Substitutions in a minibinder against CheW

The starting design is a 77-residue minibinder that rests its strands and loops against the bacterial chemotaxis protein CheW. Both the structures and the binding effects described here are computed predictions, not measurements.

Target sequence: MNSETISSHRNADLGLEDKAGKYLTFKMGKEEYGIEIMKVFEIIGLMEITPVPRTPKFIRGVINLRGKIIPVVDLRLKFELPRREDSERTCIIVVQIARAANYMTMGIIVDDVCEVIYISANQIEPTPSFGENVNTEFIKGVGQINQNVIMLLDIDKILTGGEVDLIEKTVN

Starting design: SDEEIDEDLRESIERFKKSKITMLLVSAEDEERAERYVERAQERLKDVAEAKEIHPYPAIIDGVLRYRYLIVFRRKR

Backbone model:
């Protein structure tokens, strides 16, 4: 057994091996986040968003992307981050999230896209405890790359089941 | 044909030009067509940006293999 084999076994015991891979990184506020590139379907500049009444503030509304009506969620508001004014660098990242029987396509608004990087298992720390009342199920882990800290998100878990149901009603 | 591809890309190219974003994703069910999308996007954007990275990440989506490329651009001054 070489040292790589030993490290791989430890990472598998912590569930980190299946979190390694290519990530799209982006900014929300001052912090850098990442999602698996495989979840990304499109990256577009901000476009006109049609508001939908009686939805939470983090649901910015819907867009028409080549004939498909796609809900758009502002993760800056969802995470209660300081919201920057929209700019020419503001992006909508179109993702597909898994549901029990199907998929849902949605856009997420972020302040800026940064880069595409490979993050290995040994660069990922387990999610630290943030306190009893902090739900962190949507955090896959914390990537440490060249002294940069990147919060790795599980896009399938960012929204609660109730929130997903609400969003589906908005576009159906 | 290149004319079909250019029309497919038209809105994405226009939105890219009206923004300062640095990434564009293209996708097709055929590898040769997806590679042509990459080439046409670079040509259509050459006045405003230069591709610095091209990341293939094919996937099976709804039972169909999609040839996908994420293009990272450096914008020109």
């Amino acid at each position: 057994m070489n040292s790589e084999t030993i490290s791989s076994h430890r990472n598998a015991d912590l569930g980190l091996e299946d979190k390694a891979g290519k990530y799209l990184t982006f900014k929300m506020g001052k912090e850098e986040y990442g999602i698996e590139i495989m979840k990304v379907f499109e990256i577009i500049g901000l476009m006109e968003i049609t508001p939908v009444p009686r939805t939470p503030k983090f649901i910015r509304g819907v867009i028409n992307l080549r004939g498909k009506i796609i809900p758009v969620v502002d993760l800056r508001l969802k995470f209660e981050l300081p919201r920057r004014e929209d700019s020419e660098r503001t992006c909508i990242i179109v993702v597909q999230i898994a549901r029990a029987a199907n998929y849902m396509t949605m856009g997420i608004i972020v302040d800026d896209v940064c880069e595409v990087i490979y993050i290995s298992a040994n660069q990922i720390e387990p999610t630290p405890s943030f306190g009893e009342n902090v739900n962190t199920e949507f955090i896959k882990g914390v990537g440490q790359i060249n002294q940069n800290v990147i919060m790795l998100l599980d896009i399938d878990k960012i929204l609660t089941g109730g929130e997903v149901d609400l969003i589906e009603k908005t576009v159906n | 044909s290149d004319e079909e591809i250019d029309e497919d890309l038209r809105e994405s190219i226009e939105r890219f030009k009206k923004s300062k974003i640095t990434m564009l994703l293209v996708s097709a069910e055929d590898e040769e067509r997806a590679e042509r999308y990459v080439e046409r996007a670079q040509e259509r954007l050459k006045d405003v940006a230069e591709a610095k990275e091209i990341h293939p990440y094919p996937a099976i989506i709804d039972g169909v293999l999609r040839y996908r490329y994420l293009i990272v651009f450096r914008r020109k001054r």

Binder residues M23, L25, I61 and L70 cover a largely hydrophobic target surface that includes L24, I37, F41, I43 and V116. The binder's H55, Y57 and R68 add hydrogen bonds, while K20 and I21 sit against target E88 and I44, respectively. Each trial modifies the parent sequence, the best design so far, and is compared with it.

Trial 1. Problem: Could H55P boost predicted affinity for the target? Solution: No, binding is predicted to drop sharply. In the binder's second strand, H55 hydrogen-bonds to target K22 and touches V116, whereas the proline variant has no reliable docked position. Proline cannot make that side-chain bond and lacks a backbone NH, so it may disturb both the contact and the strand.

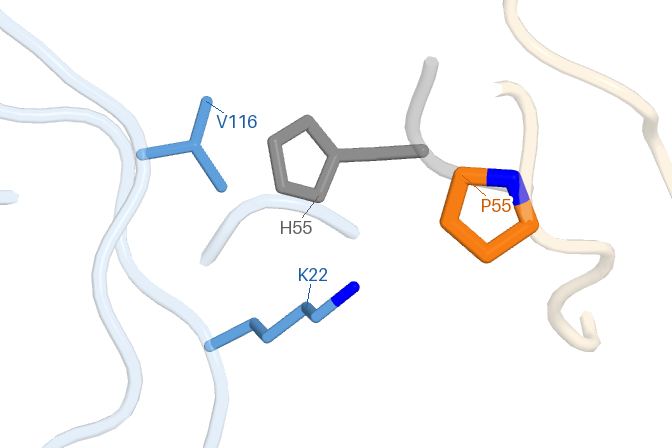
H55P overlaid on the parent's pose near target K22 and V116, with the old side chain gray, the new one orange and target residues blue. These views use one predicted model apiece and draw its polar contacts as dashes; a bond that most other predictions lack is treated as absent in the text.

Trial 2. Problem: How should R15Y+H55V rank against the parent sequence? Solution: Far below it in predicted binding. R15, in the first helix, lies against target M47, but the variant finds no convincing placement. Valine, like proline, would give up histidine's bond to target K22, although the tyrosine could share the blame.

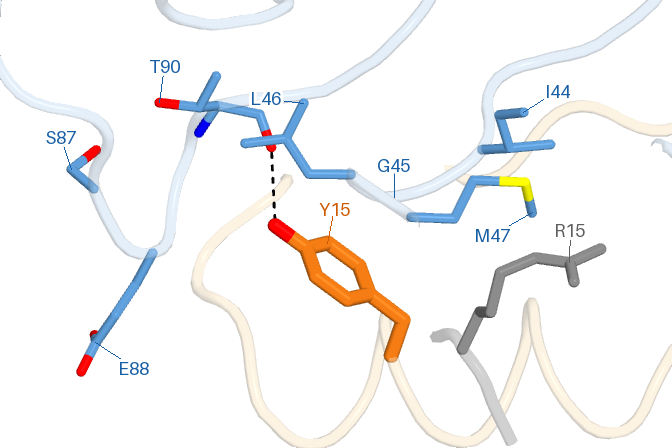
R15Y near target I44, M47 and E88.

Trial 3. Problem: Does R15H+I61V leave binding unchanged? Solution: Yes, it is predicted to stay about the same. Histidine still meets target M47, and valine in the third strand still meets target F41. Both shorter side chains seem able to do their predecessors' jobs. The starting design remains the parent.

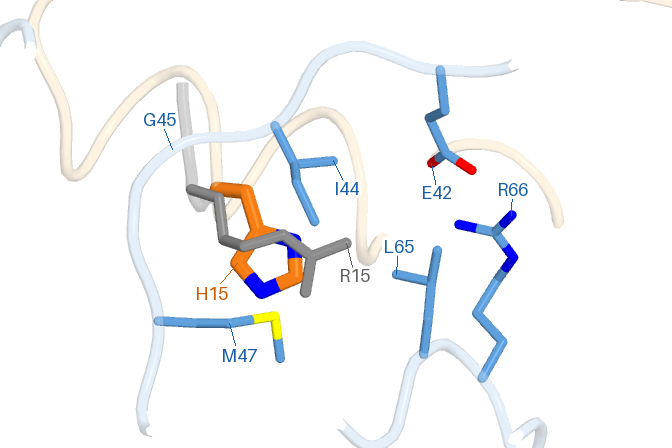
R15H near target M47, L65 and R66.

Trial 4. Problem: Does M23R+H55F weaken the interaction with the target? Solution: Yes, the modeled interaction is much weaker. M23, in the first strand, nestles among target L24, I43, V113, E115 and V116, while the variant cannot be placed with confidence. Burying a charge there is probably costly, and phenylalanine cannot replace histidine's hydrogen bond, but the two effects are not separated.

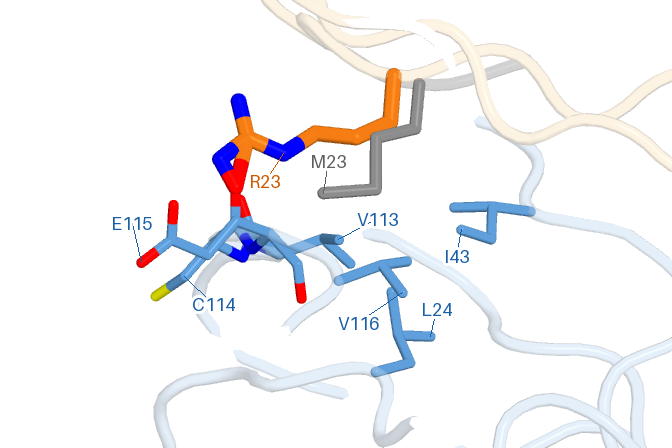
M23R among target L24, I43, V113, E115 and V116.

Trial 5. Problem: Could R15V+R68F strengthen modeled binding? Solution: No, a large loss is expected. R68, in the fourth strand, hydrogen-bonds to the backbone of target M38 and V40. The variant docks differently, with F68 against target V134 and T136 and V15 making no lasting contact. Losing arginine's hydrogen-bond donors may release the original pose, though R15V could contribute.

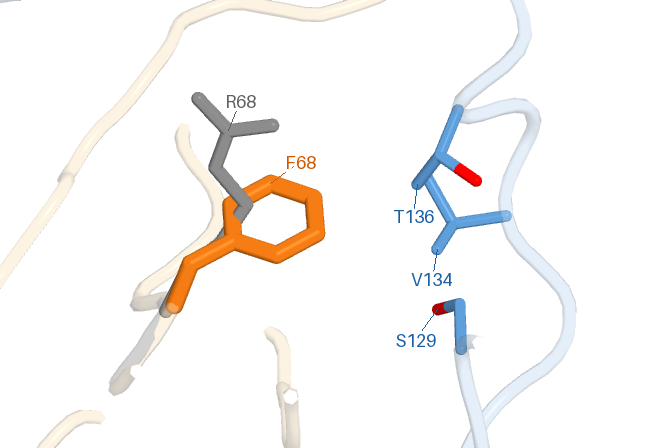
R68F near target S129, V134 and T136, with the old binder overlaid on the new pose.

Trial 6. Problem: Where should S19N+P58M rank against the parent sequence? Solution: About level in predicted binding. Both positions lie in loops at the interface's margin. Asparagine settles against target G45, which serine only grazes, and methionine brushes target M38 as lightly as proline does. Binder R68 trades its backbone bond from target M38 to F41, while R15 loses M47 and L25 loses F41. Gains and losses may cancel, and neither substitution is kept.

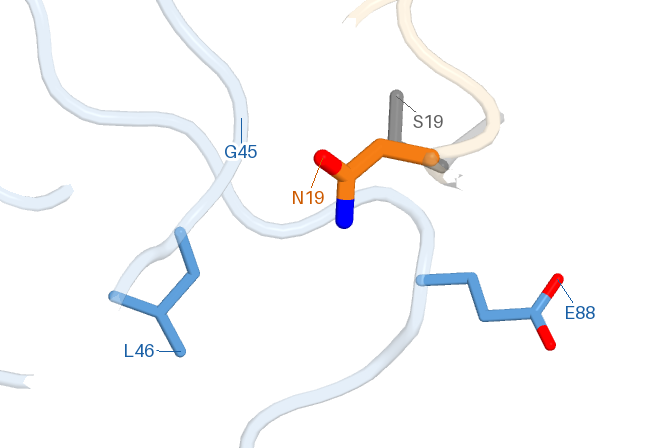
S19N beside target G45, L46 and E88.

Trial 7. Problem: Does R68V+L70Y leave binding unchanged? Solution: No, computed binding falls steeply. No dependable pose emerges after this double change to the fourth strand. Valine cannot supply R68's bonds to the target backbone, and tyrosine may crowd the space that L70 fills among target I37, I43 and V116. Either could be responsible.

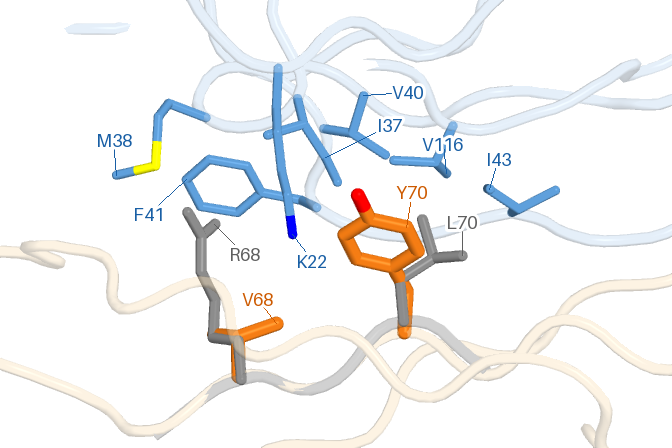
R68V+L70Y overlaid on the parent's pose near target I37, M38, V40, I43 and V116.

Trial 8. Problem: Does I21H+T22V weaken the interaction? Solution: Yes, it is predicted to weaken greatly. Loop residue I21 lies against target I44, G45 and C91. Histidine keeps C91 but turns to the backbone of target E88 and R89, and valine gives up the binder T22's faint contact with target V113. Binder K20 loses its backbone bond to E88, and R15 and L70 each lose a contact. The new hydrogen bonds apparently do not repay the lost packing.

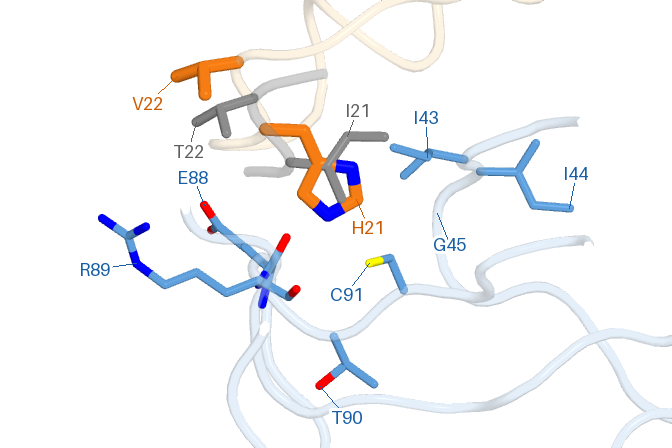
I21H+T22V near target I44, G45, E88, R89 and C91.

Trial 9. Problem: Could M23F boost computed affinity? Solution: No, binding is expected to stay level. Phenylalanine retains methionine's target neighbors except V116. Binder L25 picks up target I43 as L70 lets it go, and R15 leaves M47. The pocket seems to accept another hydrophobic shape without rewarding it, so M23 stays.

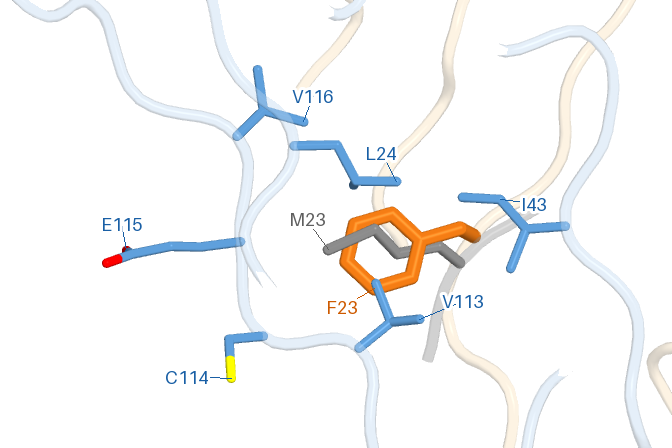
M23F among target L24, I43, V113, E115 and V116.

Trial 10. Problem: How should M23Q rank against the parent sequence? Solution: Far below it in modeled binding. Glutamine hydrogen-bonds to the backbone of target C114 but gives up methionine's packing. Binder R68 also loses its bond to target M38, and L70 loses I43. Since glutamine is close to methionine in size and phenylalanine is tolerated, hydrophobicity appears to be what matters here.

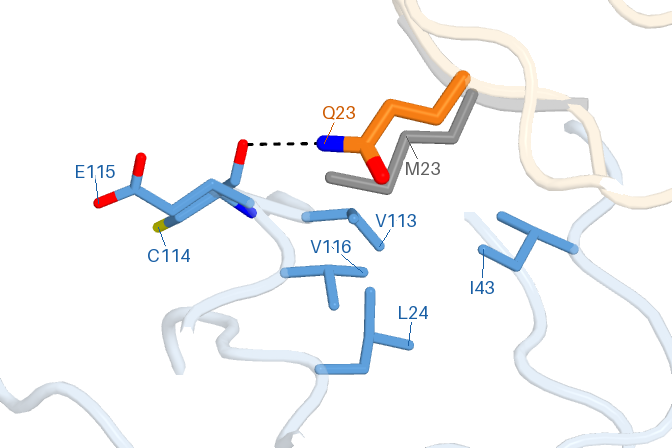
M23Q near target L24, I43, V113 and C114.

Trial 11. Problem: Does V72K leave binding unchanged? Solution: No, predicted binding goes up. V72, in the fourth strand, hardly reaches target V116, while the longer lysine donates a hydrogen bond to the backbone of target C114. Binder L70 again loses I43. Unlike glutamine at position 23, lysine reaches C114 from a position with little packing to sacrifice, which may explain the gain. V72K joins the parent sequence.

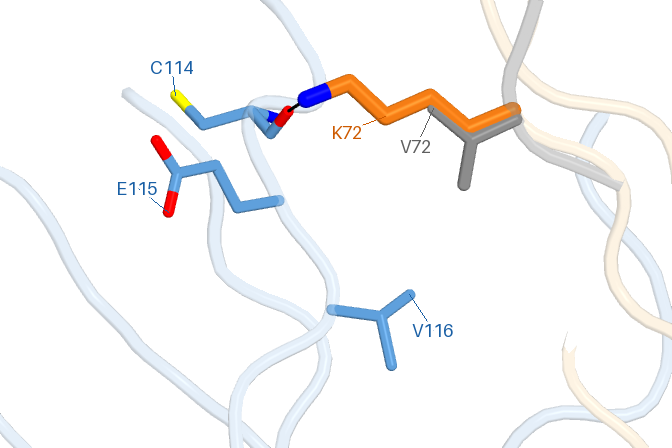
V72K beside target C114, E115 and V116.

Trial 12. Problem: Does A41V+I61V weaken the interaction? Solution: No, the modeled interaction tightens. Binder position 41, in the second helix, has no consistent target contact with either side chain, and V61 touches target F41 as I61 does. The contacts do not explain the gain. I61V made no evident difference alongside R15H, but that was on another parent, so neither substitution can take sole credit. Both are carried forward.

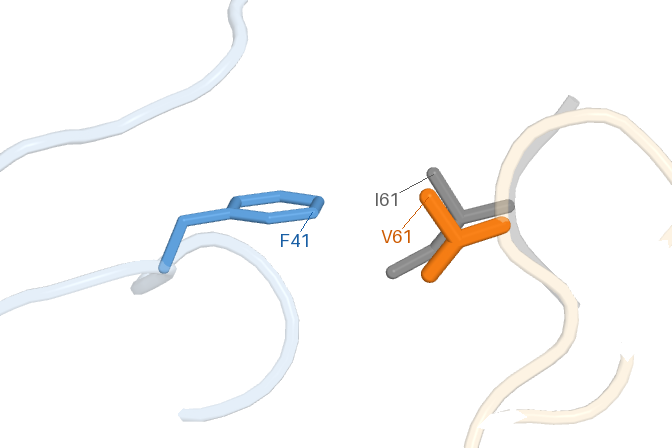
I61V beside target F41.

Trial 13. Problem: Could Y57R improve predicted affinity? Solution: No, a severe loss of binding is predicted. Loop residue Y57 leans on target I37 and M38 and hydrogen-bonds to the backbone of V40. With arginine, the binder has no trustworthy pose. A flexible, charged side chain probably suits this hydrophobic patch poorly.

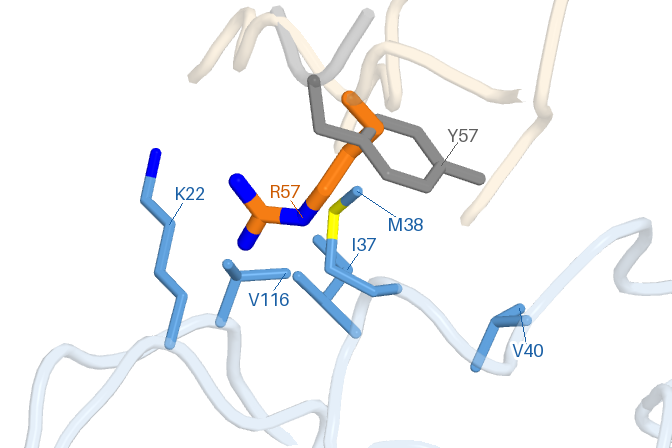
Y57R overlaid on the parent's pose near target K22, I37, M38 and V40.

Trial 14. Problem: Where should S19Y rank against the parent sequence? Solution: Far below it in expected binding. Serine only skims target G45 and E88. Tyrosine reaches target L46, touching it and bonding to its backbone, but binder I21 loses G45. Given that the smaller asparagine was tolerated alongside P58M, the ring's bulk may be shifting this loop out of place.

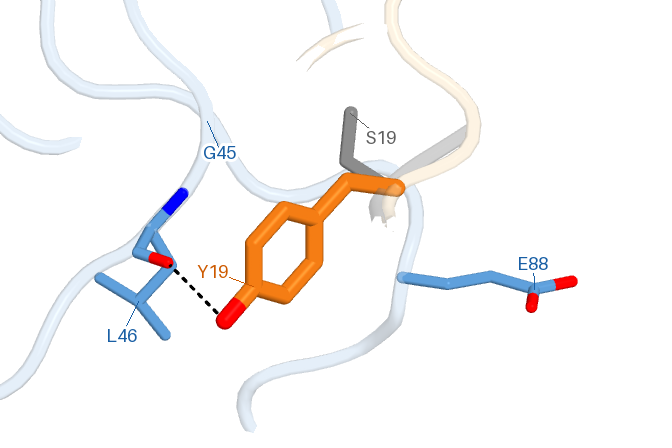
S19Y beside target G45, L46 and E88.

Trial 15. Problem: Does S12D+Y57V leave binding unchanged? Solution: No, computed binding rises. In the first helix, S12 has only a glancing contact with target E42, whereas aspartate forms a salt bridge with target R66, despite lying near the negative E42. V57 keeps target I37 but surrenders M38 and the V40 bond. Binder A59 now covers M38, P56 bonds through its backbone to target K22, and R68 shifts a bond from M38 to I37, while L25 loses E42. The salt bridge, the repacking or both may account for the gain, and both substitutions are kept.

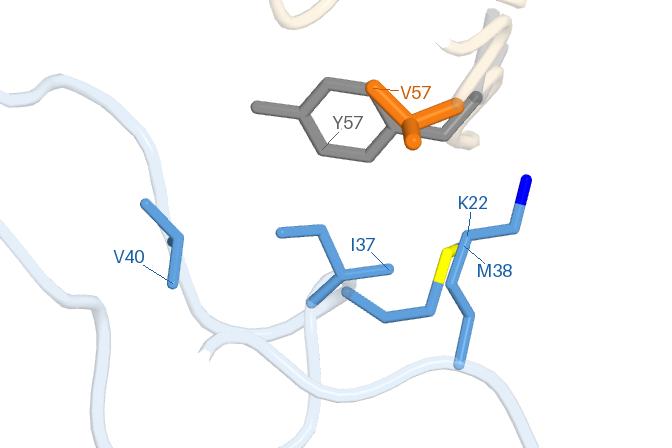
Y57V near target K22, I37, M38 and V40.

The best design carries S12D+A41V+Y57V+I61V+V72K. Its predicted binding is far better than the starting design's, and its interface is modeled with confidence.

Final design: SDEEIDEDLREDIERFKKSKITMLLVSAEDEERAERYVERVQERLKDVAEAKEIHPVPAIVDGVLRYRYLIKFRRKR

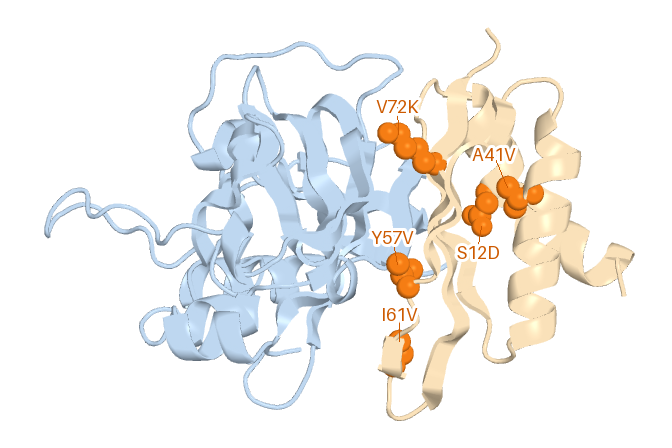
The final complex, with the target pale blue, the binder pale orange and the side chains that differ from the start as orange spheres.

What does CheW want from a binder? The predictions favor a hydrophobic center, with methionine or phenylalanine at binder position 23 against target L24, I43 and V113. Around it, the best design keeps I21 on target I44 and C91, L25 and V61 on F41, and L70 on I37, I43 and V116. At position 57, tyrosine or valine can cover target I37, so tyrosine's hydrogen bond appears dispensable.

At the rim, the predictions favor polar groups that reach the target's backbone or an opposite charge. Binder K20 pairs its backbone with target E88, and R68 bonds to the backbone of I37 and V40. K72 bonds to C114 and, in the final model, forms a salt bridge with E115, while D12 pairs with target R66. Binder R15 and E53 remain near like charges, target R66 and E115 respectively, and whether relieving them would help is untested.

The predictions argue against glutamine at 23, arginine at 57, tyrosine at 19 and proline at 55. Every variant replacing I21, H55, R68 or L70 fares badly, though mostly in paired substitutions. Above all, the predictions disfavor buying a new hydrogen bond at the cost of the central packing.